# Fitting an antibody to a Lacticaseibacillus cytosolic protein

The starting design is an antibody Fv, a paired VH and VL, with no convincing modelled position on its target, a cytosolic protein from Lacticaseibacillus. All structures and binding outcomes here are computed, with no experiment behind them.

Target sequence: METYNDVLKLLKRYGTYVHLGKRLYDMELVAIELDRLHKTGLLENSDYARAKIILNHAHEEEVRNPLKLTTRRKDTDDR

Starting design: VH: QVQLVQSGAEVKKPGSSVKVSCKASGGSFSRSIFSWVRQAPGQGLEWMGGIYLIRRTANYAQKFQGRVTITADESTSTAYMELSSLRSEDTAVYYCARDEYNPFKPPNMDVWGQGTMVTVSS VL: QSVLTQPPSVSGAPGQRVTISCTGGNSNIGYISSVHWYQQLPGAAPKLLIYGGNKRPSGVPDRFSGSQSGTSASLAITGLQADDEADYYCQSYDLVTDRGFFGGGTQLTVL

The two are predicted to dock like this:
Amino acid sequence: METYNDVLKLLKRYGTYVHLGKRLYDMELVAIELDRLHKTGLLENSDYARAKIILNHAHEEEVRNPLKLTTRRKDTDDR
Amino acid sequence: QVQLVQSGAEVKKPGSSVKVSCKASGGSFSRSIFSWVRQAPGQGLEWMGGIYLIRRTANYAQKFQGRVTITADESTSTAYMELSSLRSEDTAVYYCARDEYNPFKPPNMDVWGQGTMVTVSS
Amino acid sequence: QSVLTQPPSVSGAPGQRVTISCTGGNSNIGYISSVHWYQQLPGAAPKLLIYGGNKRPSGVPDRFSGSQSGTSASLAITGLQADDEADYYCQSYDLVTDRGFFGGGTQLTVL
């Protein structure tokens, strides 16, 4: 797991689909869901920690470069 | 401008408890994270625990688990740290520190109280 | 057991550059978050110097800089001044438990 898209794929495996289309808002939902999966014990600690590092870095990049509008992957049919 | 003012110095006997207060002014108390950090004479900083007021959850360093309780009173804008079963090794300056909650970064301690000296002696 | 290892002391002459390392040593806890740095002048409360590995709060001069790669972080101080003589602490969190840790501290002496 190396990219923000890999974090989205991880969440999809647990039944969560992030698809608002606004990247900063999507990242907040991803953070909430990762924390929920961690609290309930459904997500392996290593996956949680790695996903949090990736998410925090991606969020920092998005805040620093807001002109980089997301062509956000929308894939409500992907499992 | 956020300011943190701690309660005064205390002298305690071994086996007793101490409760240090940290009154916050300025900023948003409800969105705060309060951390408690101690420093024994001539020693380094030691993280004791913290409380996320948004989540109403506290986390404690493993060393202090079972002896420390961190709470907050929103009506008085005051955070508290209580340490029980005191020993001579608990003699230290106790600091509170504060940050604003941000889900995308770990809390930092951007505002610090003046410190509270707690001396444990028989 | 310390999660974060710092050298106990470093020194430099005025105008020189020094670095202070902070390494997730016995990394038994898995993963650490972004590293923060604190300066503690003699007799004072600590002060936030660097947060998020490399960011400076308002009022911290740019001769202080931070970097982080994985579990290793570094604080660099250029243009060393007598007033930089202090203790410096790195600090981070275990991402799984949200437990915080300080490094052991580094005493900076300006010669």

Numbering is sequential along each chain. Antibody residues are marked VH or VL; unmarked residues belong to the target.

## 1. VH R55Y and P103I

VH Arg55 in CDR-H2 and VH Pro103 in CDR-H3 have no reliable contacts yet. Would these mutations strengthen binding?

Yes, predicted binding gets far stronger, and this candidate becomes the working design. VH Ile103 rests against Ala31 and Ile32, and its backbone hydrogen-bonds to Lys52. VH Tyr55 finds no consistent partner. The hydrophobic contact probably helps, though either mutation could contribute.

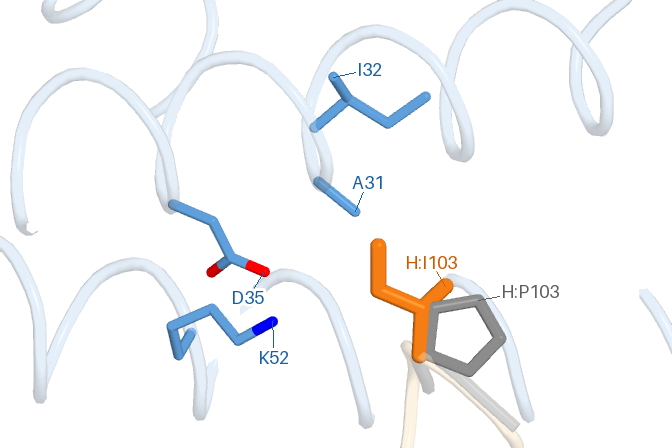
VH P103I near Ala31, Ile32, Asp35 and Lys52, with the old side chain gray, the new orange and target residues blue. These views use one predicted model apiece and draw its polar contacts as dashes; the text goes by what most predictions agree on, which may be fewer bonds.

## 2. VL I32F and G53S

VL Ile32 in CDR-L1 and VL Gly53 in CDR-L2 make no lasting target contact. Is changing them an improvement or a liability?

Neither; the pair is predicted to be neutral and is left behind. The replacements also fail to engage the target.

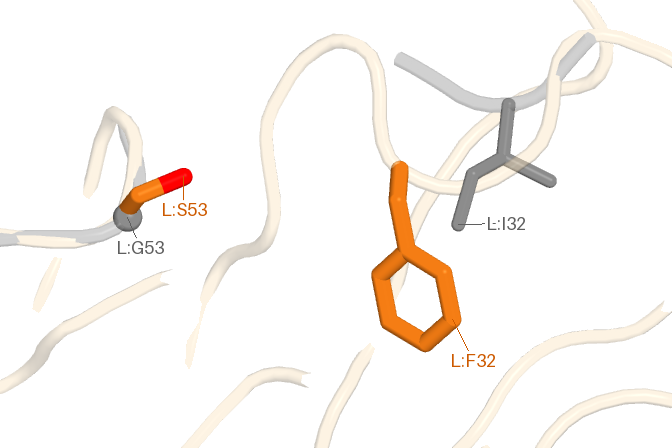
VL I32F and G53S, with the old binder overlaid on the new pose and no target residue close enough to draw.

## 3. VH K105H

VH Lys105 in CDR-H3 only grazes Asn56. If we substitute histidine, do we lose affinity?

Yes, predicted affinity falls, so lysine stays. Histidine grazes Asn56 too, leaving the loss unexplained by contacts.

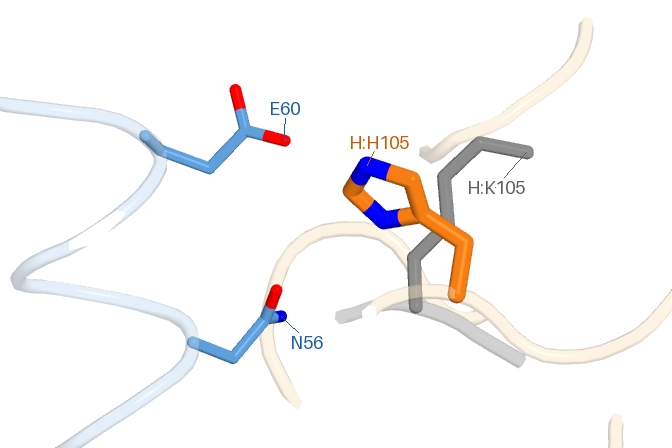
VH K105H near Asn56 and Glu60.

## 4. VH I103T and F104D, VL Y31I

VH Ile103 covers Ala31 and Ile32. VH Phe104 nestles among Met27, Glu28, Ala31, Leu55 and His59, its backbone hydrogen-bonding to Asn56. VL Tyr31 in CDR-L1 meets Ser46 and Ala49. Does replacing all three make the antibody stick better?

No, predicted binding is far worse, with no dependable pose. Aspartate beside Glu28 and lost hydrophobic surface are plausible causes.

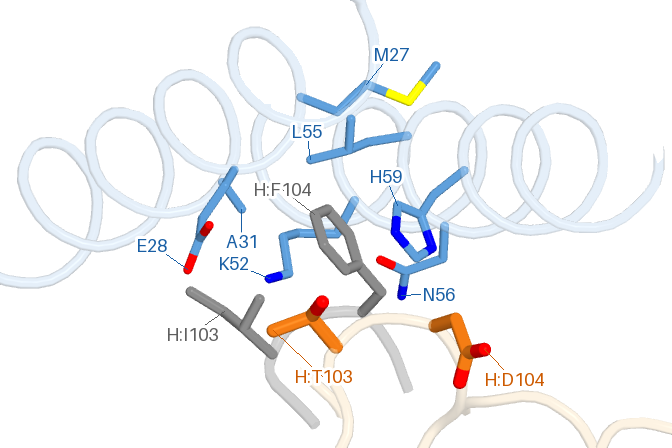
VH F104D and I103T overlaid on the earlier pose, near Glu28, Ala31, Lys52 and Leu55.

## 5. VH I103Q

Glutamine alone replaces VH Ile103, which touches Ala31, Ile32 and Lys52. True or false: this candidate and the working design bind about equally?

False; it is predicted to bind far worse and cannot be placed reliably. A polar amide probably suits Ala31 and Ile32 poorly.

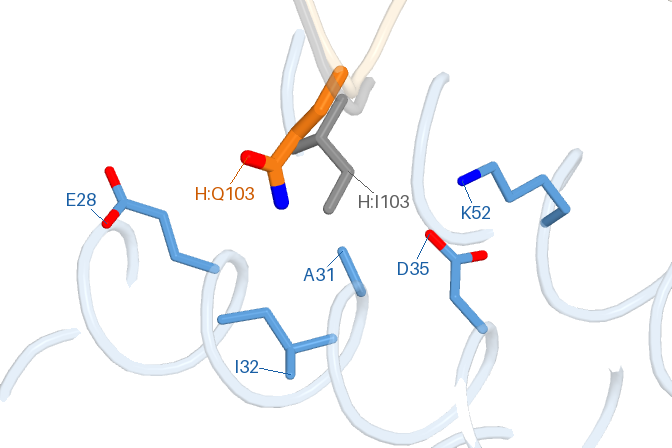
VH I103Q near Ala31, Ile32 and Lys52.

## 6. VH F104Y, VL V96A

VH Phe104 occupies the patch around Met27 and Leu55. VL Val96 in CDR-L3 touches Asn45 and hydrogen-bonds to His38 through its backbone. Does binding rise after these mutations?

No, computed binding falls. VH Tyr104 keeps the ring's contacts and adds a hydrogen bond to Glu28's backbone. The backbone of VL Ala96 bonds to Asn45 instead, while VL Asp98 bonds to His38. Burying a hydroxyl or trimming valine may cost more than these bonds repay.

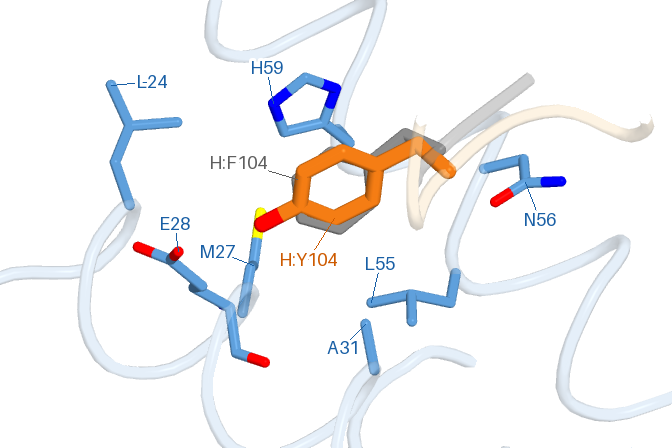
VH F104Y near Met27, Glu28 and Leu55.

## 7. VH F104I, VL Y31W and L95F

VH Phe104 lies against the Met27 patch, VL Tyr31 against Ser46 and Ala49, and VL Leu95 in CDR-L3 against Ile53. Would these swaps strengthen binding?

No, predicted binding weakens sharply and the pose becomes uncertain. All the replacements are hydrophobic, suggesting that shape matters too.

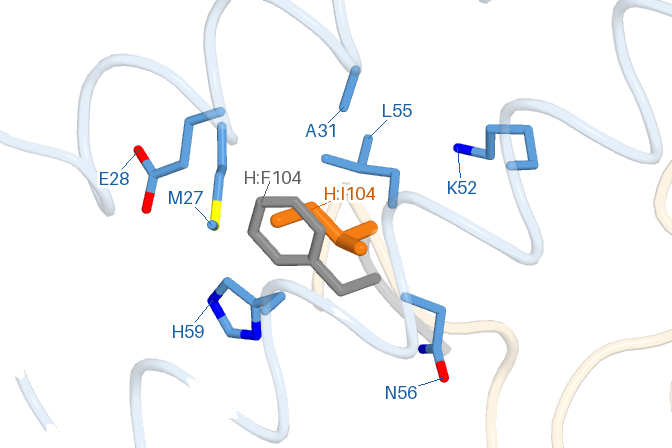
VH F104I near Met27, Leu55 and His59.

## 8. VH F104W, VL Y31T and L95P

The same residues, touching the Met27 patch, Ser46, Ala49 and Ile53, get different replacements. Is this set helpful or a liability?

It is a predicted liability. VH Trp104 keeps the patch but loses the Asn56 bond, VL Thr31 disengages, and VL Pro95 trades Ile53 for a backbone bond to His38. The antibody shifts, breaking the salt bridge from VL Lys55 to Glu60. New contacts elsewhere with Asp35, His38 and Lys39 apparently cannot compensate.

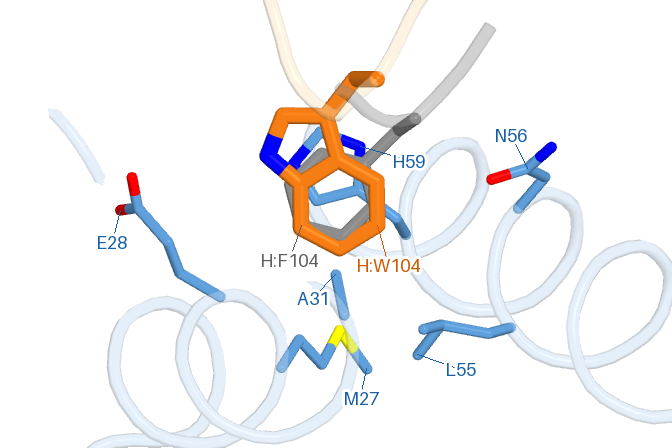
VH F104W near Met27, Leu55 and Asn56.

## 9. VH F104Y, VL V96I

VH Phe104 sits in the Met27 patch, and VL Val96 meets His38 and Asn45. If we enlarge both, do we lose affinity?

Yes, modelled affinity falls. VH Tyr104 bonds to Glu28's backbone but loses the Asn56 bond, while VL Ile96 adds contact with Ala49. Tyrosine is the suspect shared with candidate 6, though neither tests it alone.

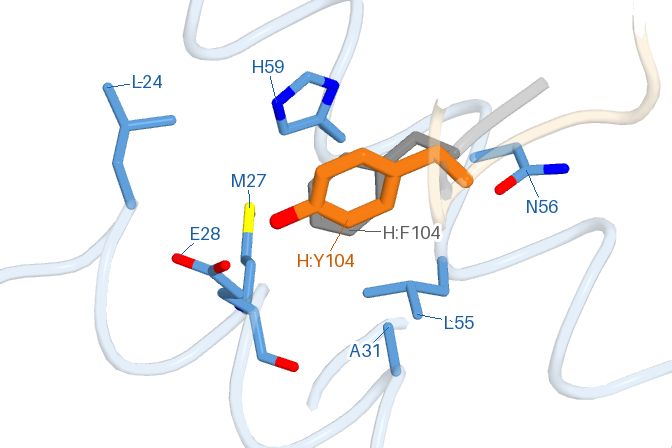
VH F104Y near Glu28, Asn56 and His59.

## 10. VL S33D

VL Ser33 in CDR-L1 has no stable target partner. Does aspartate make the antibody stick better?

Yes, predicted binding improves, and the mutation joins the working design. VL Asp33 touches Ile53 and hydrogen-bonds to Asn56 and His57. Its carboxylate probably reaches donors that serine is too short to engage.

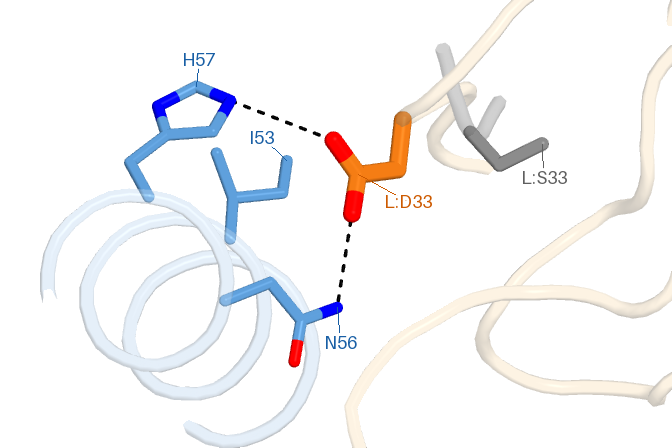
VL S33D near Ile53, Asn56 and His57.

## 11. VH P106D, VL L95I and D98E

VL Leu95 touches Ile53, while VH Pro106 in CDR-H3 and VL Asp98 in CDR-L3 lack lasting contacts. True or false: binding stays about equal?

False; the candidate is predicted to bind better, and all three mutations carry forward. VL Ile95 reaches Tyr48 and Lys52 as well as Ile53, while the other two remain unengaged. Isoleucine's branching may fit this helix better, but its effect is not isolated.

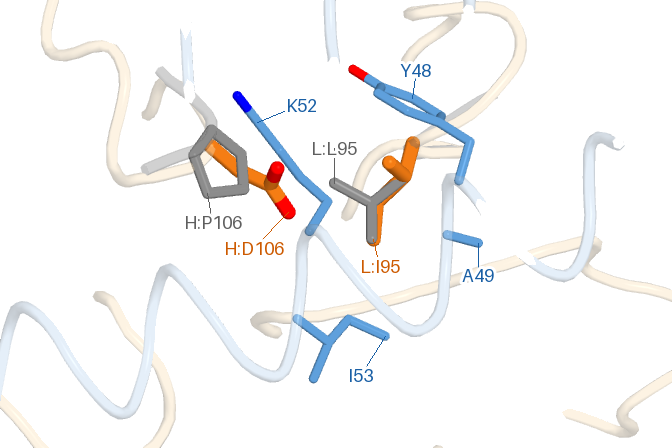
VL L95I and VH P106D, shown with Tyr48, Ala49, Lys52 and Ile53.

## 12. VH I103Y and F104L

VH Ile103 and VH Phe104 together cover Ala31, Ile32 and the Met27 patch. Does binding rise with the aromatic ring moved one position earlier?

No, computed binding falls steeply, and no clear pose emerges. The surface seems to prefer the existing order of branched chain and ring.

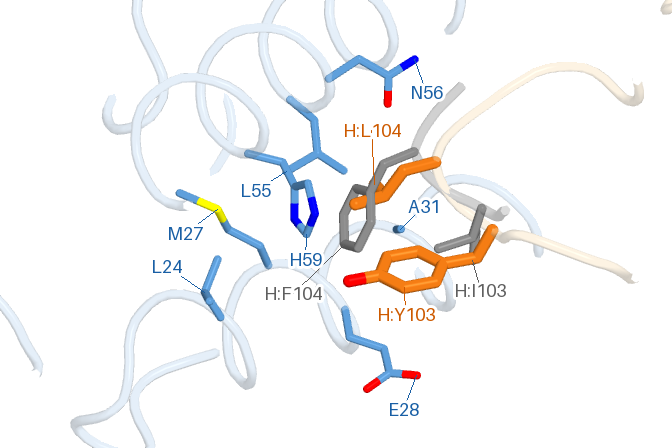
VH I103Y and F104L near Met27, Ala31 and Leu55.

## 13. VH F104Y, VL Y31L and D33G

VH Phe104 covers the Met27 patch, VL Tyr31 meets Ser46 and Ala49, and VL Asp33 bonds to Asn56 and His57. Would these replacements strengthen binding?

No, predicted binding is much weaker, with no trustworthy placement. Glycine removes the carboxylate, which probably compounds any cost of the other swaps.

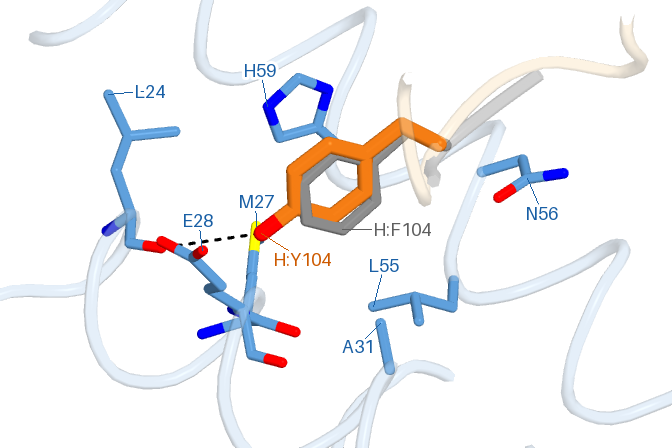
VH F104Y near Met27, Ala31 and His59.

## 14. VH K105N, VL Y31H and V96K

VH Lys105 brushes Asn56, VL Tyr31 touches Ser46 and Ala49, and VL Val96 lies against His38 and Asn45. Are these mutations an improvement or a liability?

They are a large predicted liability, leaving the pose unresolved. A long, charged lysine may fit poorly beside His38, though any of the three could be responsible.

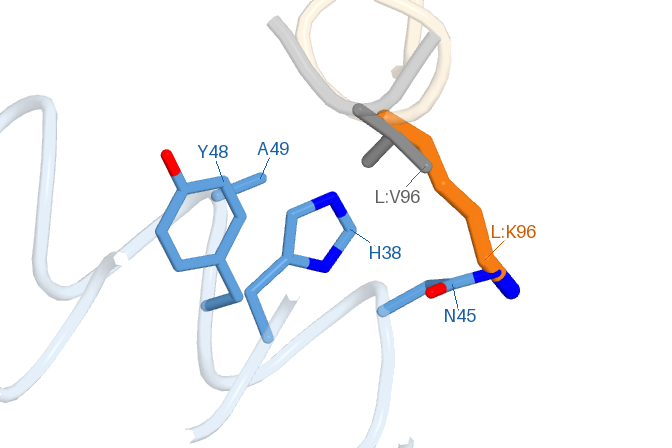
VL V96K overlaid on the earlier pose, near His38, Asn45, Tyr48 and Ala49.

## 15. VH F104P

VH Phe104 offers its ring to the Met27 patch and its backbone to Asn56. If we substitute proline, do we lose affinity?

Yes, predicted affinity drops sharply, and the antibody has no settled position. Proline lacks both the aromatic ring and a backbone NH, so it may disrupt both interactions.

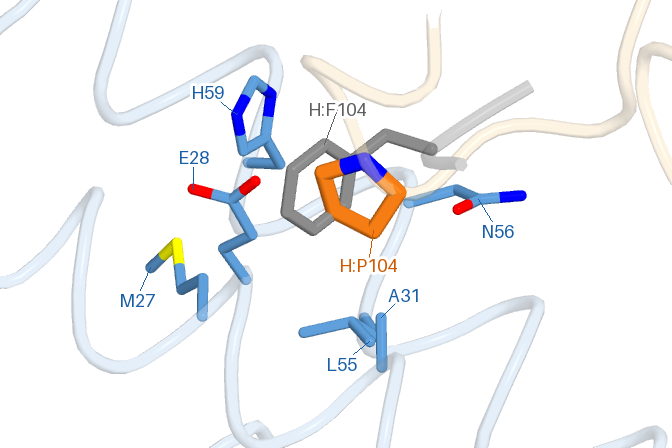
VH F104P near Met27, Leu55 and Asn56.

## 16. VH Y55R, VL I95L and V96I

VH Tyr55 skims Lys39, VL Ile95 contacts Tyr48, Lys52 and Ile53, and VL Val96 meets His38 and Asn45. Do two reversions plus VL V96I make the antibody stick better?

No, predicted binding is far worse. VH Arg55 finds no partner, and VL Leu95 gains Ala49 but loses Tyr48 and Lys52. VL Ile96 reaches Tyr48 but loses the backbone bond to His38. A poorer CDR-L3 fit is plausible, although the VH change may matter too.

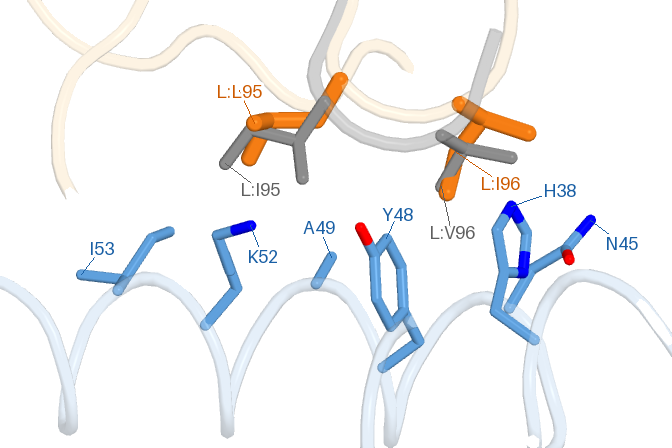
VL V96I and I95L near His38, Asn45, Tyr48 and Lys52.

## What this target wants

Candidate 11 is the best design, carrying VH R55Y, P103I and P106D with VL S33D, L95I and D98E. It is predicted to bind far better than the start, with moderate confidence in its interface.

Final design: VH: QVQLVQSGAEVKKPGSSVKVSCKASGGSFSRSIFSWVRQAPGQGLEWMGGIYLIYRTANYAQKFQGRVTITADESTSTAYMELSSLRSEDTAVYYCARDEYNIFKDPNMDVWGQGTMVTVSS VL: QSVLTQPPSVSGAPGQRVTISCTGGNSNIGYIDSVHWYQQLPGAAPKLLIYGGNKRPSGVPDRFSGSQSGTSASLAITGLQADDEADYYCQSYDIVTERGFFGGGTQLTVL

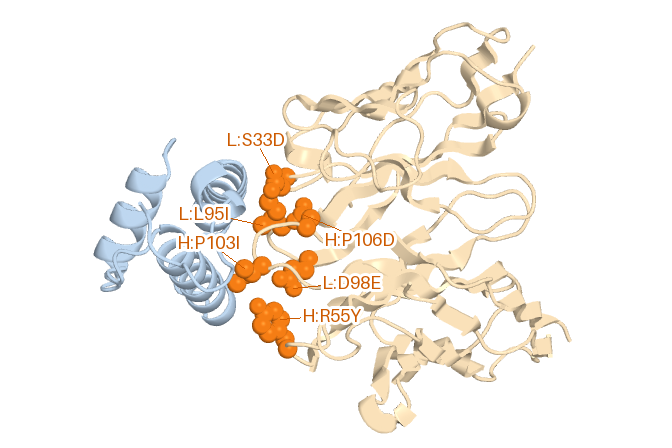
The final complex, with the target pale blue, the antibody pale orange and mutated side chains as orange spheres.

On this helical surface, the predictions favor a hydrophobic CDR-H3 pair: branched VH Ile103 against Ala31 and Ile32, and aromatic VH Phe104 among Met27, Leu55 and His59, with their backbones bonding to Lys52 and Asn56.

Around that pair, they favor a carboxylate at VL 33 for Asn56 and His57, and compact, branched VL Ile95 and VL Val96 toward Ile53 and His38. The design also keeps aromatic VL Tyr31 against Ser46 and Ala49, and positive VL Lys55 paired with Glu60.

Single mutations argue against glutamine at VH 103, proline at VH 104 and histidine at VH 105. Every candidate replacing VH Phe104, VL Tyr31 or VL Val96 is predicted to bind worse, though nearly all mix several changes. Avoid disturbing these contacts merely to add bulk or another hydrogen bond.